# A nanobody against a UPF0102 protein

A histidine at the end of a helix marks this site, which runs across a strand and nearby loops to a second, charged helix. The target is the UPF0102 protein GCM10011594_07620 from Actinomycetota. All structures and binding effects here come from computation, with none measured.

Target sequence: MTATTDELGRRGEDLAVGFLERQGLVVISRNWRCREGEIDVVATDGIDQVVFCEVKTRSGTGFGTPAESVTPDKRRRLRRLAQLYLSQHVDRWVRVRFDVVAVLCRPGVPPTVEHVRAAF

Starting nanobody: EVQLVESGGGLVQAGGSLRLSCAASGSTSGVYDQRWYRQAPGKQRELVASISVDGRTYYVDSVKGRFTISRDNAENTLYLQMNSLKPEDTAVYYCWDLKLVSRIRFYWGQGTQVTVSS

This is the structural model for those sequences.
Amino acid sequence: MTATTDELGRRGEDLAVGFLERQGLVVISRNWRCREGEIDVVATDGIDQVVFCEVKTRSGTGFGTPAESVTPDKRRRLRRLAQLYLSQHVDRWVRVRFDVVAVLCRPGVPPTVEHVRAAF
Amino acid sequence: EVQLVESGGGLVQAGGSLRLSCAASGSTSGVYDQRWYRQAPGKQRELVASISVDGRTYYVDSVKGRFTISRDNAENTLYLQMNSLKPEDTAVYYCWDLKLVSRIRFYWGQGTQVTVSS
């Protein structure tokens, strides 16, 4: 069965969250939205770092690298969204990190996850 | 506000077992994730095990198969069962709660010493 775009995105996000949790992070928000946009995943190390993660899910490999899929405009938007998130949800100073998690979900093949720490 | 108190630490010979408890007092609503960390002398505090609100668990490789995290929601108590203890498990063990309602709050216990003699 071929997954729809929404089903593929949801599966990829679930895999990314599982991957991040296996790295020892706590995923504290998924699909956080405000008028200015959305953050796919927010995670913390439980000490002093908050990680904002963009999740890219693909069923093929024809669309460039995961890092190339986050444009300078998207990076600026994510930084602004992170500031808004922190102002609303975090009462202390934290170190901020922006990651990209790329999930490749090919039919009949186990999915693969590529994690780019501090991608921007 | 939440107060966390660990107990169950002590001195044990290698190969032995200990069960750590972490009793939570105060409001426990909004607890999202619970963890055990440890800190050996001269080292940074490191994650040992976690349990999410939905019961999913995680263990670092060095304790996997030997340690079990669990909780009793009726007693507001987090546990760490430590079996097959090794001298390198010697550390102060801390429990940790993340409370997530509108804002993120972290709560730490004061720690309990575990010493594993060879």
């Amino acid at each position: 069965m071929t997954a729809t775009t929404d089903e593929l995105g949801r599966r990829g996000e679930d895999l990314a969250v599982g991957f991040l949790e296996r790295q020892g992070l706590v995923v504290i928000s998924r699909n956080w939205r405000c008028r200015e946009g959305e953050i796919d995943v927010v995670a913390t190390d439980g000490i002093d770092q908050v990680v904002f993660c963009e999740v890219k899910t693909r069923s093929g490999t024809g669309f460039g690298t995961p890092a190339e899929s986050v444009t300078p405009d998207k990076r600026r938007r994510l930084r602004r969204l992170a500031q808004l998130y922190l102002s609303q949800h975090v009462d202390r100073w934290v170190r901020v990190r922006f990651d990209v998690v790329a999930v490749l979900c090919r039919p009949g093949v186990p999915p693969t996850v590529e994690h780019v720490r501090a991608a921007f | 506000e939440v107060q966390l108190v660990e107990s169950g630490g002590g001195l044990v010979q290698a190969g032995g077992s200990l069960r750590l408890s972490c009793a939570a007092s105060g409001s426990t609503s909004g607890v999202y994730d619970q963890r055990w960390y440890r800190q050996a002398p001269g080292k940074q505090r490191e994650l040992v095990a976690s349990i999410s609100v939905d019961g999913r668990t995680y263990y670092v490789d060095s304790v996997k198969g030997r340690f079990t995290i669990s909780r009793d929601n009726a007693e507001n108590t987090l546990y760490l069962q430590m079996n097959s203890l090794k001298p390198e498990d010697t550390a102060v063990y801390y429990c940790w709660d993340l409370k997530l309602v509108s804002r993120i709050r972290f709560y730490w216990g004061q720690g309990t010493q575990v010493t594993v003699s060879s």

Numbering is sequential along each chain. Substitutions are always in the nanobody, and each mutant is compared with the parent sequence, the best design up to that point.

## CDR3 and CDR1 along the helix end and strand

Is R103K likely to gain or lose affinity? In CDR3, R103 lies against target Q88 and H89, hydrogen-bonds to the S87 backbone and forms a salt bridge with D91. Predicted affinity holds, and the parent stays. Lysine loses the bridge but bonds to the target's Q88 backbone, which may compensate.

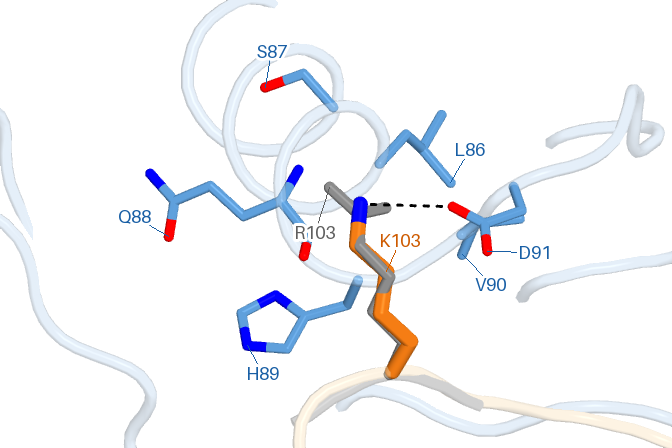
R103K beside target S87, Q88, H89 and D91, with the old side chain gray, the new one orange and the target blue. Here and below, any dashes link polar atoms that lie close in one sampled model; the text goes by what most predictions agree on, which may be fewer bonds.

Would R35T with L98Q bind better or worse? R35 in CDR1 hydrogen-bonds to the backbone of target G24 and L25 and rests on V26, while L98 in CDR3 grazes target I28 and T44. Predicted binding is far worse, with no reliable placement on the target. Threonine is probably too short to replace arginine, though the polar glutamine may also contribute.

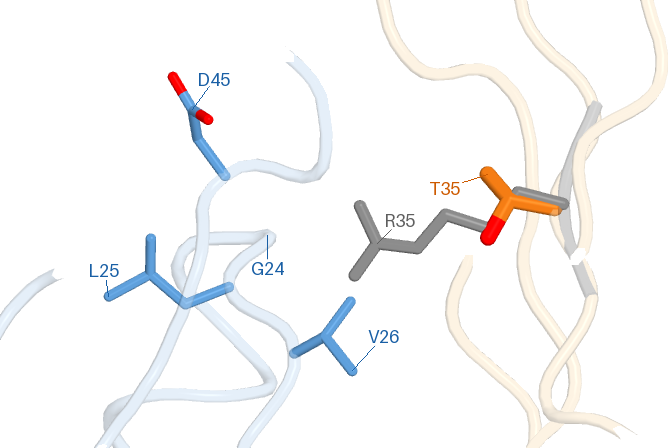
R35T, laid onto the parent's pose, near target G24, L25 and V26.

Might Y32E bind more poorly? Y32 in CDR1 covers target V26, V27 and I28 and bonds to the V27 backbone. Yes, poorer binding is expected, and the binding mode becomes uncertain. A carboxylate probably suits this hydrophobic strand less than an aromatic ring does.

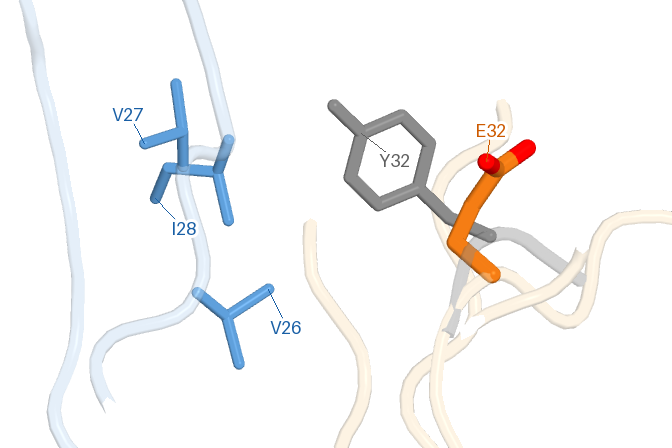
Y32E beside target V26, V27 and I28.

Is the L98I mutant a tighter or looser binder? L98 only skims target I28 and T44. The mutant is predicted to be far tighter and becomes the parent. Isoleucine itself just brushes target I28, but nanobody F106 and W108 now meet target I47, and Y32 moves its backbone bond from target V27 to I28. The branched side chain may work indirectly, by reseating its neighbours.

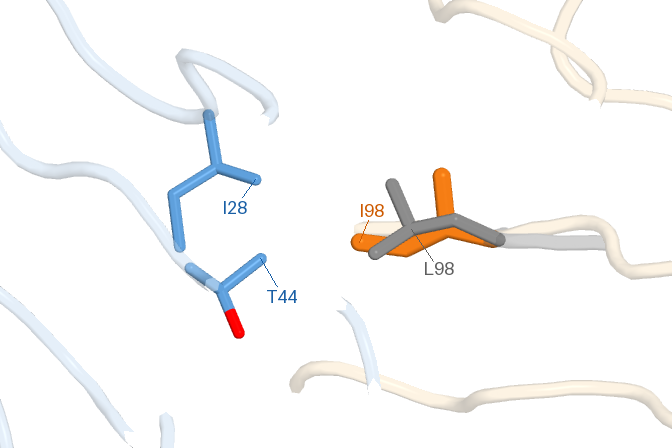
L98I near target I28 and T44.

## CDR2 and CDR3 across the helices and central loop

Does Y58R with L100I enhance affinity, reduce it or leave it alone? Y58 in CDR2 lies on target R22 and G24, and L100 in CDR3 on target H89. The pair greatly reduces predicted affinity. R58 forms a salt bridge with target E21, I100 shifts to I28, and nanobody Y32 loses I28. The new bridge seemingly cannot repay the lost packing.

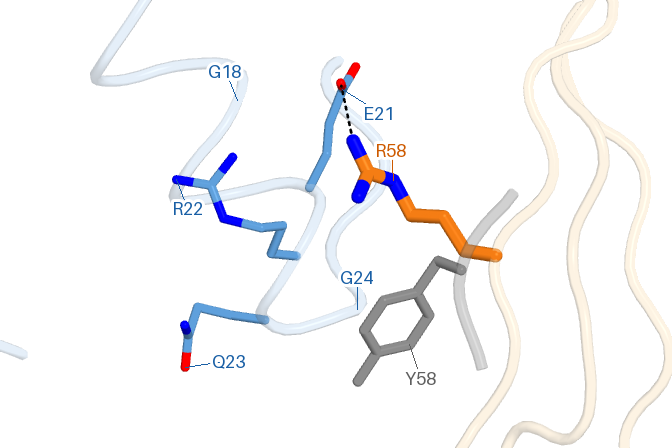
Y58R near target E21, R22 and G24.

Is R103K with F106I likely to gain or lose affinity? R103 touches target H89 and pairs with D91, while F106 in CDR3 spans target T44, G46 and I47. A loss is predicted. K103 again bonds to the target's Q88 backbone, and I106 retains only G46. Since R103K was neutral earlier, the missing ring is the likelier cause.

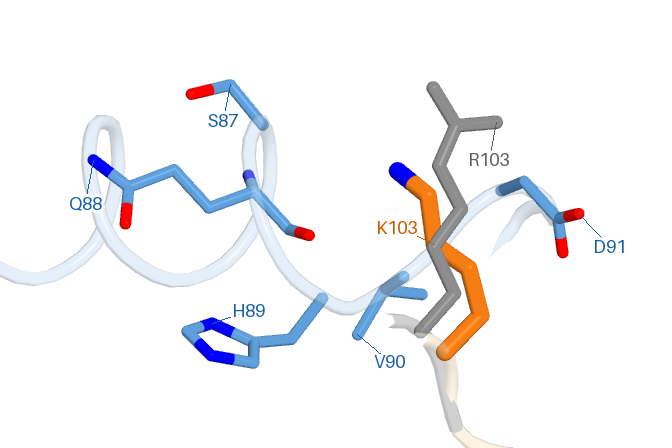
R103K near target Q88, H89 and D91.

Would L100V with F106D bind better or worse? L100 meets target H89, and F106 covers target T44, G46 and I47. The model has it far worse and finds no dependable pose. Both substitutions remove hydrophobic surface, and aspartate brings charge to a largely nonpolar patch, but their shares cannot be separated.

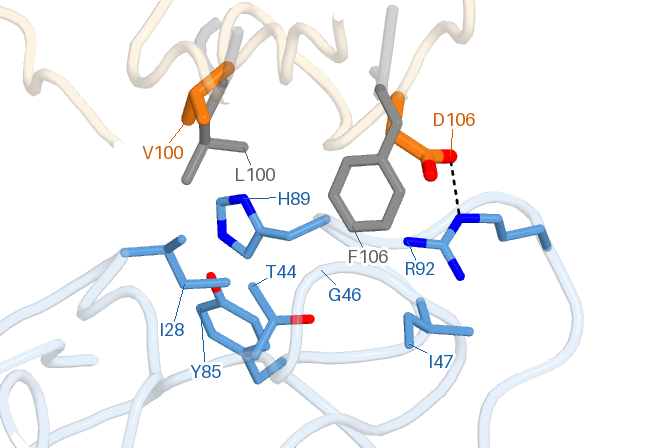
F106D and L100V near target T44, G46, I47 and H89.

Might R56K bind more poorly? R56 in CDR2 forms a salt bridge with target E21. Yes, weaker binding is expected. Lysine keeps the charge but holds no lasting contact, perhaps because it lacks arginine's reach and broad tip.

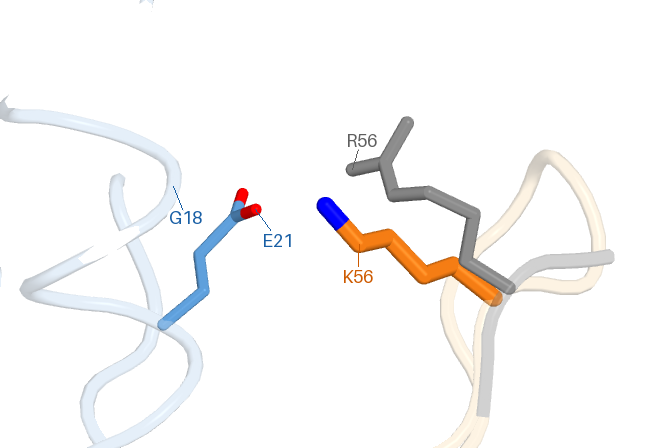
R56K near target G18 and E21.

Is the F106E mutant tighter or looser? The F106 ring rests on target T44, G46 and I47. It is predicted to be far looser, with no trustworthy bound structure. This lone substitution suggests that the patch needs nonpolar cover and tolerates an acid badly.

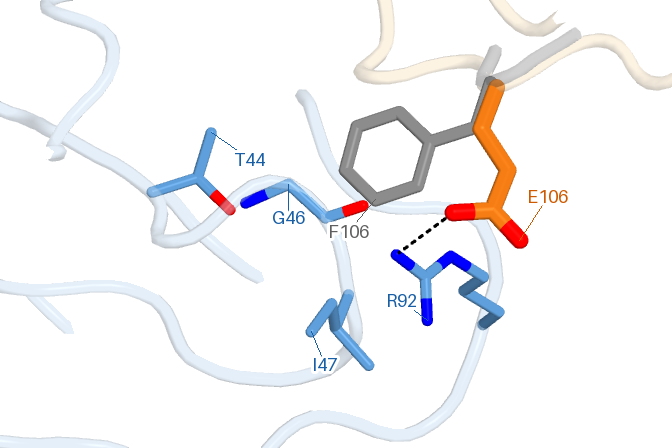
F106E near target T44, G46, I47 and R92.

How should Y58S with R103H be categorised? Y58 contacts target R22 and G24, while R103 contacts target H89 and D91. The pair is strongly affinity-reducing in the prediction, and its pose is unresolved. Serine offers little packing surface and histidine is shorter and mostly uncharged, so either could be responsible.

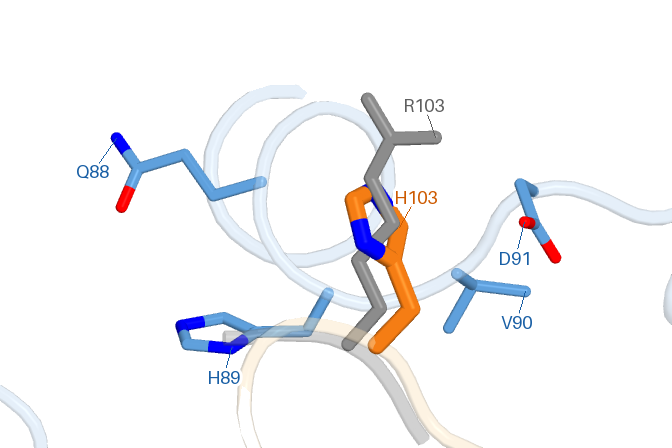
R103H near target Q88, H89 and D91.

Is Y58R with R103W likely to gain or lose affinity? Again the old residues touch target R22 and G24, and target H89 and D91. A large loss is predicted. W103 spreads from target S87 to D91, but without a salt bridge. R58 sits near the like-charged target R22, and nanobody R56 loses its bridge to E21. Poor electrostatics may outweigh the added surface.

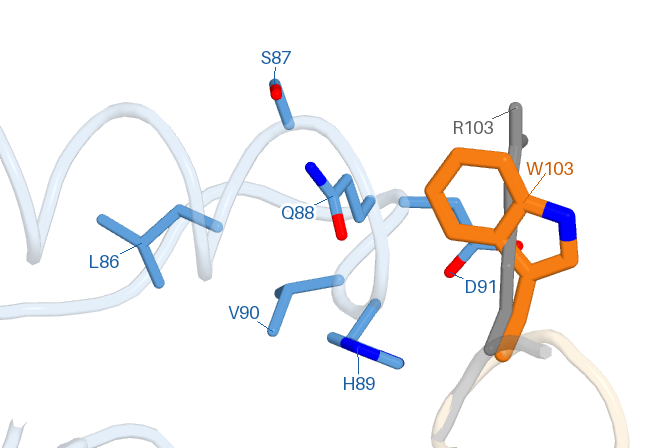
R103W along target S87, Q88, H89, V90 and D91.

Would R56F with I104L bind better or worse? R56 pairs with target E21, while I104 in CDR3 touches target I28 and H89 and bonds backbone to backbone with H89. Predicted binding is about the same, so the parent stays. F56 finds no steady partner, and nanobody R103 loses target D91. L104 keeps the backbone bond and meets target I28 and V90. That packing may offset the lost bridges, but the contacts do not settle it.

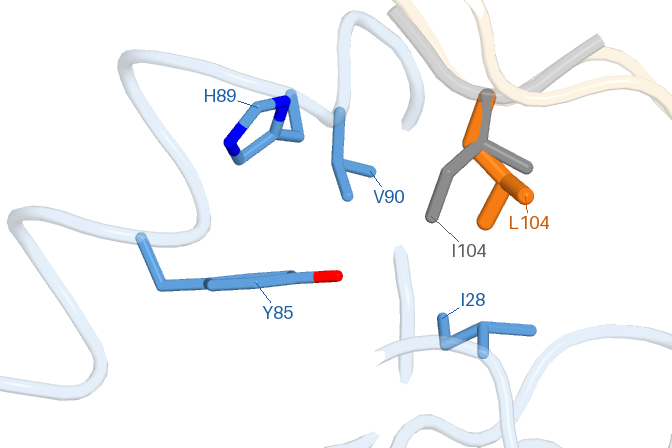
I104L among target I28, Y85, H89 and V90.

## The charged residues and their neighbours

Might R35K with R56K bind more poorly? R35 bonds to the backbone of target G24 and L25, and R56 pairs with target E21. Yes, far poorer binding is expected, with no convincing pose. The drop exceeds that of R56K alone, suggesting that position 35 needs arginine's hydrogen-bonding geometry as well as its charge.

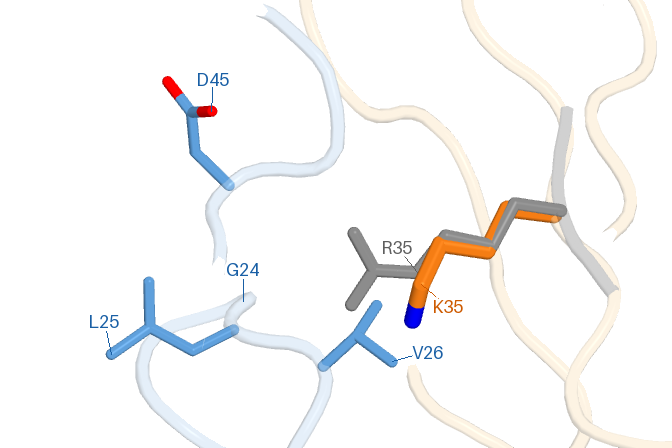
R35K, laid onto the parent's pose, near target G24, L25 and V26.

Is Y58L with R103K tighter or looser? Y58 rests on target R22 and G24, and R103 on target H89 and D91. The mutant is predicted to be tighter, and both substitutions enter the parent sequence. L58 keeps target R22, while K103 trades the salt bridge for bonds to the target's S87 and Q88 backbone. Leucine may suit the nonpolar stem of R22, but neither substitution is isolated in this parent.

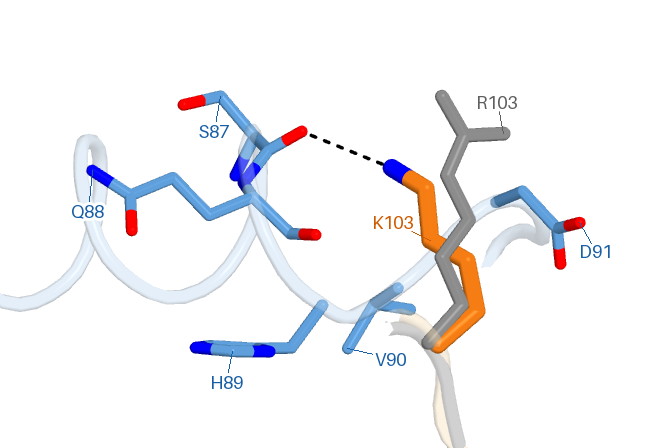
R103K beside target S87, Q88 and H89.

Which category fits L58K with R105H? L58 leans on target R22, and R105 in CDR3 pairs with target D91 while lying near R92. The pair sharply reduces predicted affinity and leaves the pose in doubt. Lysine could repel target R22, and histidine probably forfeits the salt bridge.

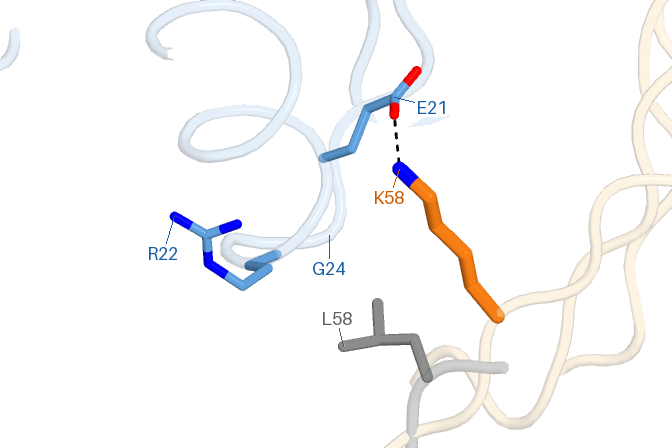
L58K near target E21, R22 and G24.

Is K99R likely to gain or lose affinity? K99 in CDR3 has no persistent target contact. A large loss is predicted. Arginine has none either, yet nanobody L100 loses target H89, Y37 loses target I47, and Y32 moves its bond back to target V27. Direct contacts do not explain this result, and a change in loop shape is one possibility.

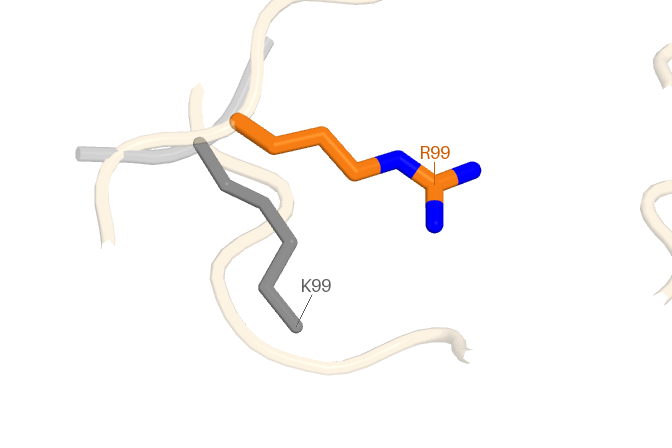
K99R, with no target residue close enough to be drawn.

Would K103V with I104Y bind better or worse? K103 bonds to the backbone of target S87 and Q88, and I104 touches target I28 and bonds to the H89 backbone. Predicted binding is far worse. Y104 adds hydrogen bonds to target I28 and Y85, but valine cannot make lysine's bonds, and nanobody L100 loses target H89. The missing amine or the bulkier ring may be the cause.

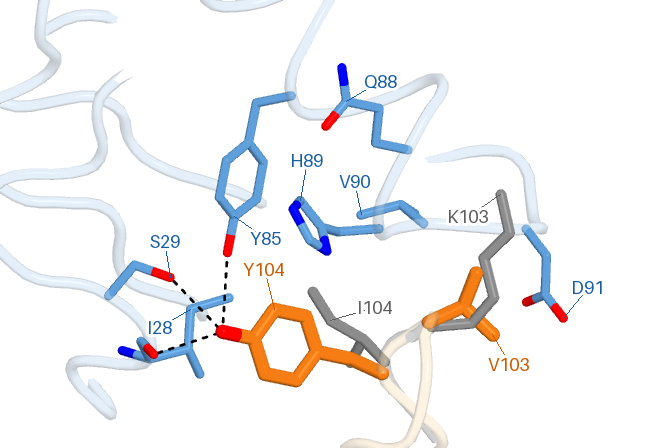
I104Y and K103V near target I28, Y85, Q88 and H89.

## The whole interface

The best design carries Y58L, L98I and R103K. It has a confidently modelled interface and is predicted to bind far better than the start.

Final nanobody: EVQLVESGGGLVQAGGSLRLSCAASGSTSGVYDQRWYRQAPGKQRELVASISVDGRTLYVDSVKGRFTISRDNAENTLYLQMNSLKPEDTAVYYCWDIKLVSKIRFYWGQGTQVTVSS

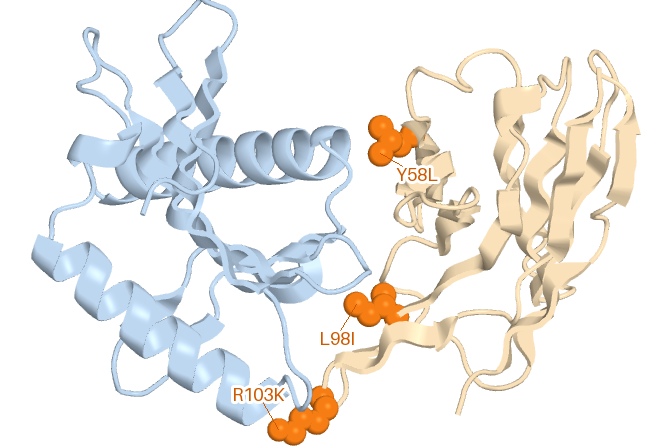
The final complex, with the target pale blue, the nanobody pale orange and the side chains that differ from the start as orange spheres.

The predictions favor a nonpolar centre, with tyrosine at nanobody position 32 against target I28, phenylalanine at 106 over target T44, G46 and I47, and isoleucine at 98 in support. Leucine at 100 and isoleucine or leucine at 104 fit the region around target I28 and H89.

Around that centre, they favor arginine at 35 for the target's G24 and L25 backbone, and leucine at 58 against target R22 together with lysine at 103 for the helix end. Arginines at 56 and 105 pair with target E21 and D91, although the former can go when I104L accompanies R56F.

The predictions argue against acids at 32 or 106 and against arginine at 99. Positive charge at 58 is also suspect, though it appears only alongside other substitutions. Even a swap between lysine and arginine needs checking here, as does a change to a residue with little target contact.